Interviewer: How does the starting nanobody sit on its target, a Bradyrhizobium multi-ubiquitin domain-containing protein?

Target sequence: MTSQAIEDTEKKPDDHGKDFVEVSIDGKPKSIHRGSYTLPDLKQALGVDASLDLDVIEKDGAFHTIGDNERTTVKEGEKFISHVKKGGSS

Starting nanobody: QVQLVESGGGSVQAGGSLRLSCVASGDTFSIYVMGWFRQAPGKEREGVAALLVGFGYTYYADSVKGRFTVSLDNAKNTVYLQMNSLKPEDTALYYCAASKDYPRNLSIESDYDYWGQGTQVTVSA

This is the structural model for those sequences.
Amino acid sequence: MTSQAIEDTEKKPDDHGKDFVEVSIDGKPKSIHRGSYTLPDLKQALGVDASLDLDVIEKDGAFHTIGDNERTTVKEGEKFISHVKKGGSS
Amino acid sequence: QVQLVESGGGSVQAGGSLRLSCVASGDTFSIYVMGWFRQAPGKEREGVAALLVGFGYTYYADSVKGRFTVSLDNAKNTVYLQMNSLKPEDTALYYCAASKDYPRNLSIESDYDYWGQGTQVTVSA
Repeated sequence: MTSQAIEDTEKKPDDHGKDFVEVSIDGKPKSIHRGSYTLPDLKQALGVDASLDLDVIEKDGAFHTIGDNERTTVKEGEKFISHVKKGGSS
Repeated sequence: QVQLVESGGGSVQAGGSLRLSCVASGDTFSIYVMGWFRQAPGKEREGVAALLVGFGYTYYADSVKGRFTVSLDNAKNTVYLQMNSLKPEDTALYYCAASKDYPRNLSIESDYDYWGQGTQVTVSA
């Protein structure tokens, strides 16, 4: 029994596949890292002003406003819309 | 008032293609979304595809993803539905719809204010 097999596994985990995905923000393509984002980090990655709301269009066609404490998993083809907060004491 | 007129329906064999057109006229410059719905006999009308004007975002029902493509020609105020790889299950009356409001859901017919008369698509086995 040889211990050389252990040494062959010292290579670090690779993430060298395409780590960037193309999404859309306000109708324009943007390349950002795939993965999980806080809302502030997502706005920064998309170039969206921190004071705006950010919606994502869900698979079922619904517009979902991303909450302040909500993490968003970004993957290929996500569609985002920024907008001023809807007024509304309705 | 917005008026919508569909055309391009017809009969095809399974595996065939059709392209539907919907021409919008009247007060069209404030339309936010245009969409396609369909209704098979004895079934409820269902959302098929939609396009957000200005953003170019599209939505597709799962049953048509990869086979149908919605597109817009702004200069002609015309939305198209390219339907490829048609199946008998796609047989339905197809409607064009539009809204001047920011929708809550692209697939829900109550979010659309204007409707065309429909064009029949029939796909035979």

Designer: Its CDR2 lies against target Ser24, Asp26, Gly27 and Lys79 to Ile81, while CDR3 runs along target Asp60 to Phe63 and reaches Asp55. Numbering is sequential along each chain. All structures and outcomes here are computed, not measured.

Interviewer: In the binder's CDR3, Tyr102 hydrogen-bonds to target Asp55, Leu106 touches target Gly61, and both contact target Phe63. Does tyrosine 102 to lysine, with leucine 106 to arginine, strengthen predicted binding?

Designer: No, it matches the start. Lys102 forms a salt bridge with Asp55, while Arg106 keeps a backbone bond to Gly61 but loses packing there. A gain and a loss may cancel.

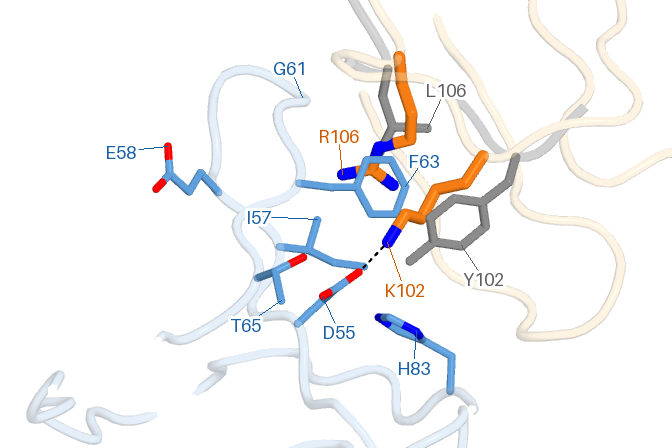
Tyrosine 102 to lysine and leucine 106 to arginine near target Asp55, Gly61 and Phe63, with old side chains gray, new ones orange and target residues blue. In every panel, a dashed line is a polar contact in that particular model; the text follows the consensus of the predictions, so the two can differ.

Interviewer: Binder Ser107 hydrogen-bonds to the target's Asp60 backbone. Is weaker binding predicted for serine 107 to aspartate?

Designer: Yes, weaker binding is predicted. Asp107 only grazes Asp60, and the like charges probably repel.

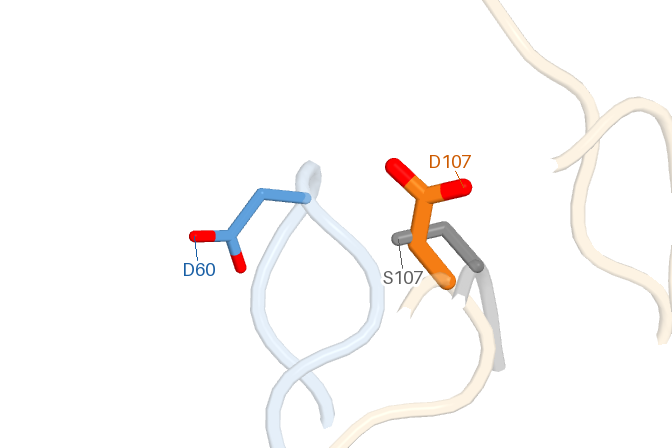
Serine 107 to aspartate beside target Asp60.

Interviewer: In CDR2, Tyr57 hydrogen-bonds to the target backbone at Ser24, Asp26, Gly27 and Phe80. Would ordering tyrosine 57 to phenylalanine give me a better predicted binder?

Designer: No, a worse one, with no reliable pose. Phenylalanine lacks the hydroxyl that likely anchors this loop.

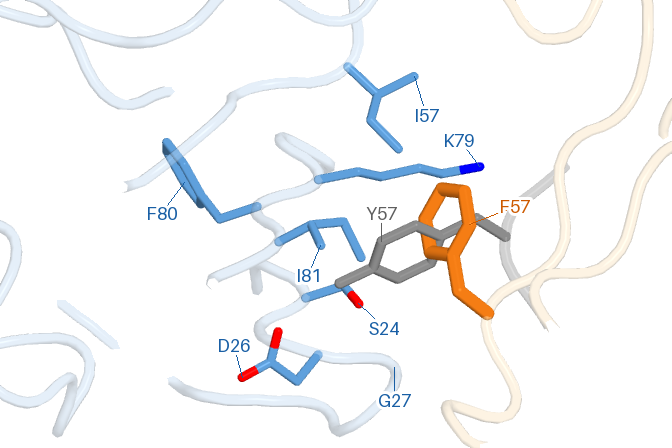
Tyrosine 57 to phenylalanine among target Ser24, Asp26, Gly27 and Phe80.

Interviewer: Binder Leu106 bonds backbone to backbone with target Gly61. Is leucine 106 to proline expected to enhance or reduce affinity?

Designer: To reduce it greatly, leaving the pose uncertain. Proline has no amide hydrogen and restricts the backbone, which probably breaks that pairing.

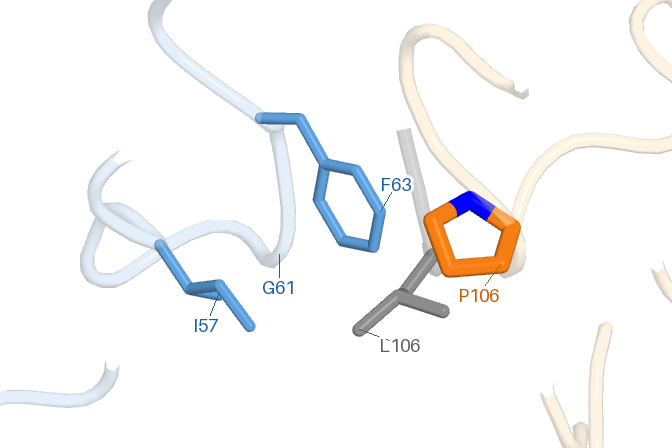
Leucine 106 to proline near target Ile57, Gly61 and Phe63.

Interviewer: CDR2's Phe55 rests on target Asp26, Gly27 and Ile81. Does phenylalanine 55 to tyrosine strengthen predicted binding?

Designer: Yes, and this variant becomes the running best. Tyr55 rests on Gly27 and Ile81 without a new hydrogen bond, so the contacts leave the gain unexplained.

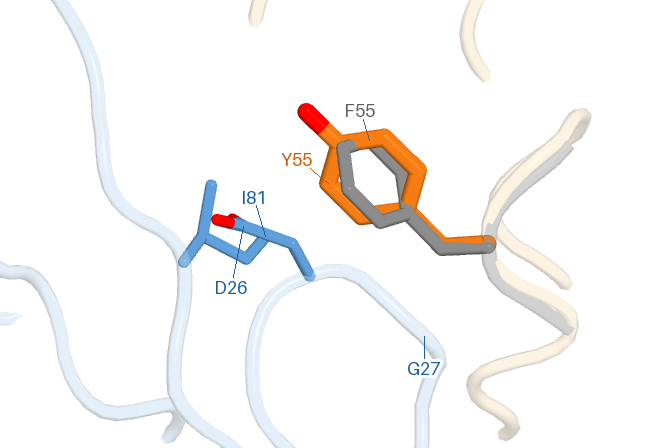
Phenylalanine 55 to tyrosine near target Asp26, Gly27 and Ile81.

Interviewer: CDR3's Arg104 pairs its backbone with that of target Phe63. Is weaker binding expected from arginine 104 to lysine?

Designer: No, comparable binding is expected. Lys104 keeps that bond, suggesting the backbone does the work.

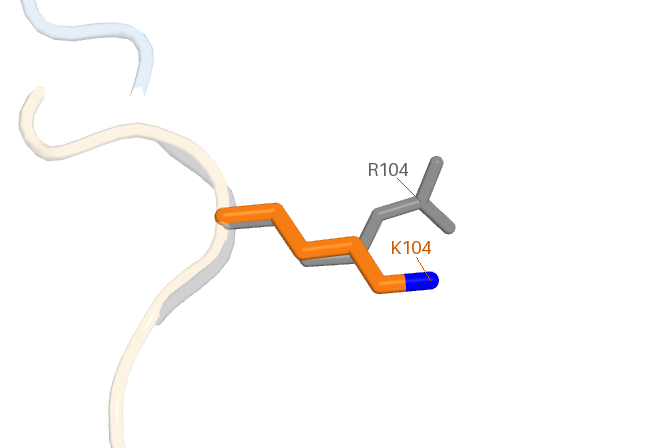
Arginine 104 to lysine, with no target residue close enough to draw.

Interviewer: Binder Tyr102 now touches target Phe63, Ile81 and His83, besides bonding to Asp55. Would tyrosine 102 to arginine give me a better predicted binder?

Designer: Yes, and it is carried forward alongside Tyr55. Arg102 forms a salt bridge with Asp55, hydrogen-bonds to His83 and stays against Phe63. Its long, branched side chain may link these better than lysine did, though lysine was not tried alone. Binder Tyr32 also meets Phe63, while Ser107 loses its bond to target Asp60.

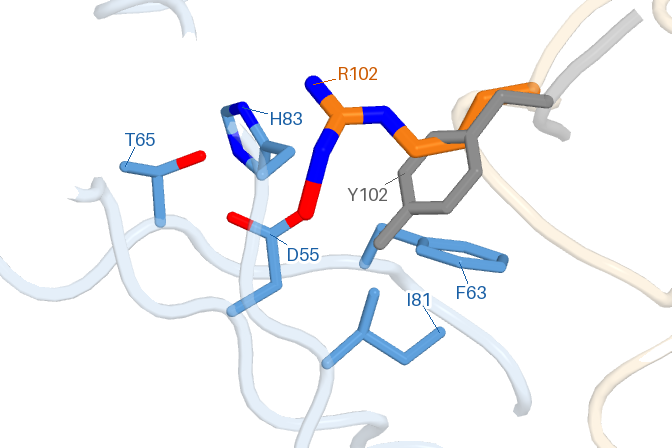
Tyrosine 102 to arginine near target Asp55, Phe63 and His83.

Interviewer: CDR2's Leu52 leans on target Phe63. Is leucine 52 to valine expected to enhance or reduce affinity?

Designer: Neither. The shorter valine only brushes target Ile57 and Phe63, so this contact seems minor.

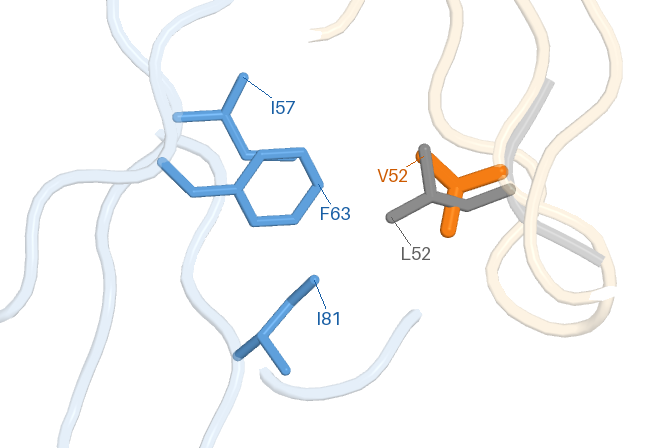
Leucine 52 to valine near target Ile57 and Phe63.

Interviewer: Besides its hydrogen bonds, binder Tyr57 nestles against target Ile57, Lys79 and Ile81. Does tyrosine 57 to histidine strengthen predicted binding?

Designer: No, it weakens sharply. His57 keeps those neighbors but loses the hydrogen bonds, probably being too short to reach. Binder Tyr32 also leaves target Phe63.

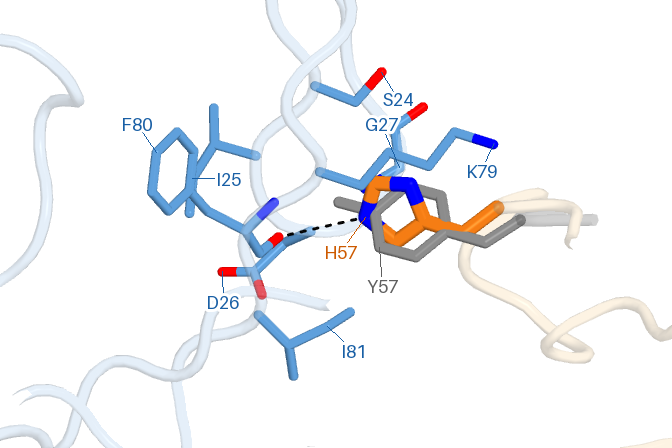
Tyrosine 57 to histidine near target Ser24, Gly27, Lys79 and Ile81.

Interviewer: Back at binder Arg104, paired with target Phe63, is weaker binding predicted for arginine 104 to proline?

Designer: Yes, predicted binding is far weaker, and no dependable pose emerges. Unlike lysine, proline cannot donate a backbone hydrogen bond, which likely undoes the pairing.

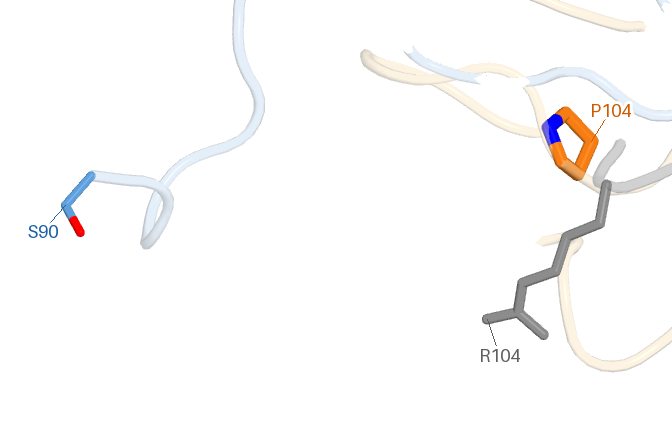
Arginine 104 to proline, with target Ser90 drawn.

Interviewer: Binder Leu106 sits on target Gly61 and Phe63. Would leucine 106 to arginine, on its own, give me a better predicted binder?

Designer: No, a much worse one. The backbone bond and Phe63 contact survive, but packing on Gly61 goes. A charge may suit this greasy patch poorly. The same substitution was tolerated alongside Lys102, so context apparently matters.

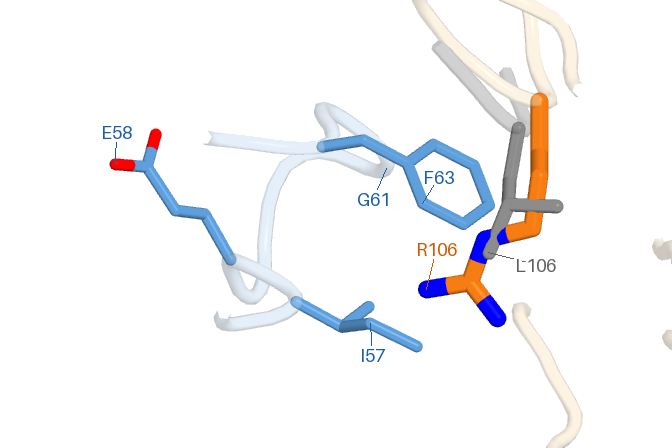
Leucine 106 to arginine near target Ile57, Gly61 and Phe63.

Interviewer: Neither CDR2's Val53 nor CDR3's Asp101 steadily touches the target. Is valine 53 to proline, with aspartate 101 to arginine, expected to enhance or reduce affinity?

Designer: To enhance it, and both join the running best. Neither new residue makes steady contact. Proline might stiffen CDR2, or arginine might complement the target's acidic surface, but neither can be credited separately.

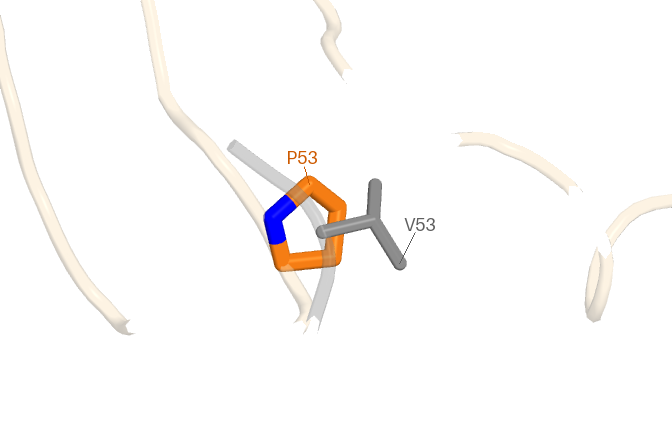
Valine 53 to proline, with no target residue close enough to draw.

Interviewer: Binder Tyr55 touches target Asp26, Gly27 and Ile81, and Leu106 touches Gly61 and Phe63. Does tyrosine 55 to phenylalanine, with leucine 106 to phenylalanine, strengthen predicted binding?

Designer: No, it matches the running best. Phe55 keeps the same neighbors, and Phe106 additionally reaches target Ile57, while binder Tyr32 leaves Phe63. Tyrosine's earlier advantage at 55 is not evident in this combination.

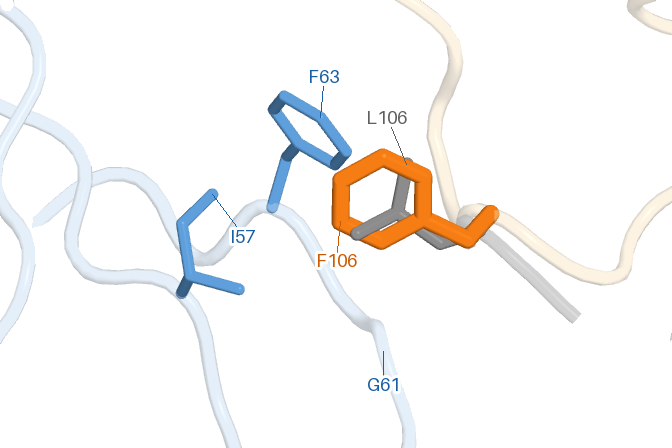
Leucine 106 to phenylalanine near target Ile57, Gly61 and Phe63.

Interviewer: With binder Leu106 on that patch and Ser107 now just skimming target Asp60, is weaker binding expected from leucine 106 to phenylalanine plus serine 107 to arginine?

Designer: No, comparable binding is expected. Arg107 hydrogen-bonds to the Asp60 backbone and Phe106 reaches target Ile57, perhaps offset by Tyr32 again losing its contact.

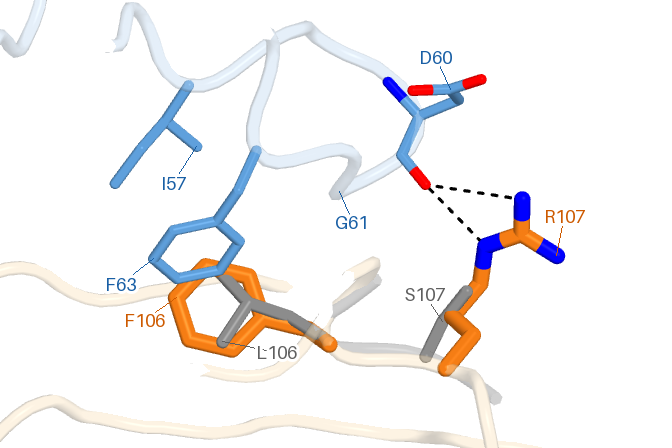
Leucine 106 to phenylalanine and serine 107 to arginine near target Ile57, Asp60 and Phe63.

Interviewer: Ser107 skims target Asp60, and CDR3's Glu109 has no steady contact. Would serine 107 to arginine, with glutamate 109 to valine, give me a better predicted binder?

Designer: No, an equivalent one. Arg107 only grazes Asp60, and Val109 makes no lasting contact. Binder Tyr59 gains bonds to the target backbone at Lys59 and Gly61, while binder Thr58 loses its bond to target Lys79, possibly an even trade.

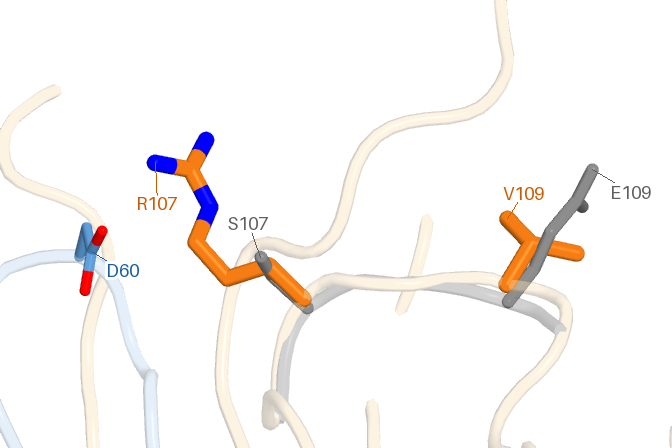
Serine 107 to arginine and glutamate 109 to valine, with target Asp60.

Interviewer: At binder Leu106, on target Gly61 and Phe63, is leucine 106 to phenylalanine alone expected to enhance or reduce affinity?

Designer: Neither. The ring adds target Ile57 and the backbone bond holds, while Tyr32 loses its contact. Either hydrophobic side chain seems to serve.

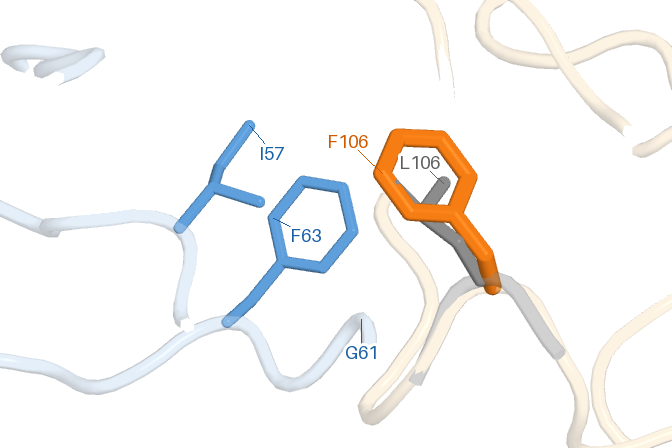
Leucine 106 to phenylalanine beside target Ile57, Gly61 and Phe63.

Interviewer: CDR2's Tyr59 lies against target Asp60 and Gly61. Does tyrosine 59 to glutamate strengthen predicted binding?

Designer: No, it weakens. Glu59 touches target Ile57 and forms a salt bridge with Lys79, but leaves Asp60 and Gly61, while binder Arg102 loses contact with target His83. The bridge apparently cannot replace the ring's packing.

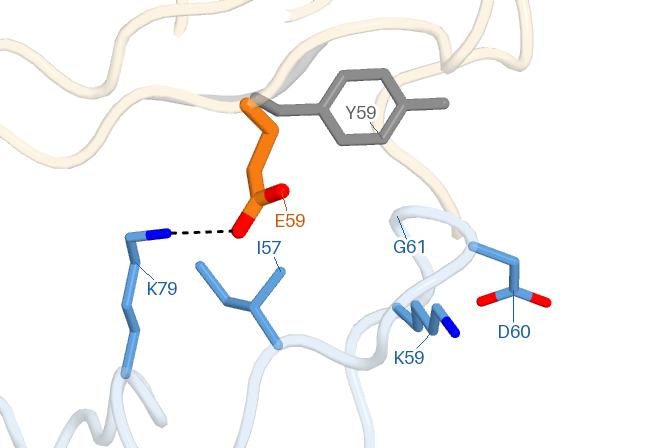
Tyrosine 59 to glutamate near target Ile57, Asp60, Gly61 and Lys79.

Interviewer: Which design is best overall?

Designer: The one carrying valine 53 to proline, phenylalanine 55 to tyrosine, aspartate 101 to arginine and tyrosine 102 to arginine. It is predicted to bind far better than the start, in a confidently modelled pose.

Final nanobody: QVQLVESGGGSVQAGGSLRLSCVASGDTFSIYVMGWFRQAPGKEREGVAALLPGYGYTYYADSVKGRFTVSLDNAKNTVYLQMNSLKPEDTALYYCAASKRRPRNLSIESDYDYWGQGTQVTVSA

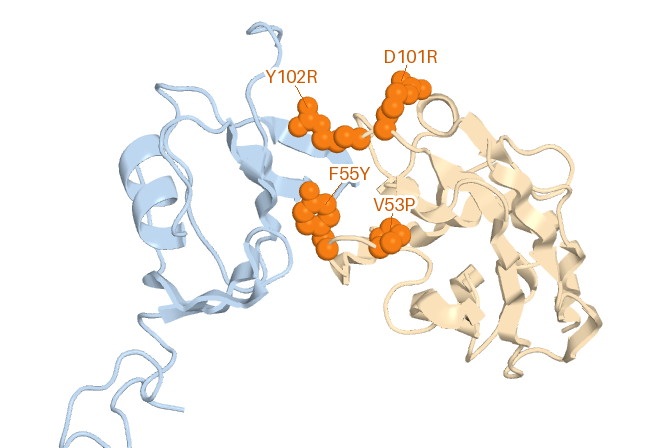
The final complex, with the target pale blue, the binder pale orange and side chains differing from the start as orange spheres.

Interviewer: What does this target want from a binder?

Designer: The predictions favor tyrosine at binder position 57, bonding to the target backbone, and an intact CDR3 backbone at 104 and 106, paired with target Phe63 and Gly61. They favor arginine at 102 facing target Asp55 and His83, leucine or phenylalanine at 106, tyrosine at 59, and an aromatic ring at 55, with tyrosine ahead in the only isolated comparison. Pro53 and Arg101 are favored as a pair. They disfavor shortening Tyr57 or removing its hydroxyl, proline at 104 or 106, arginine alone at 106, and acidic side chains at 59 or 107, near target Asp60.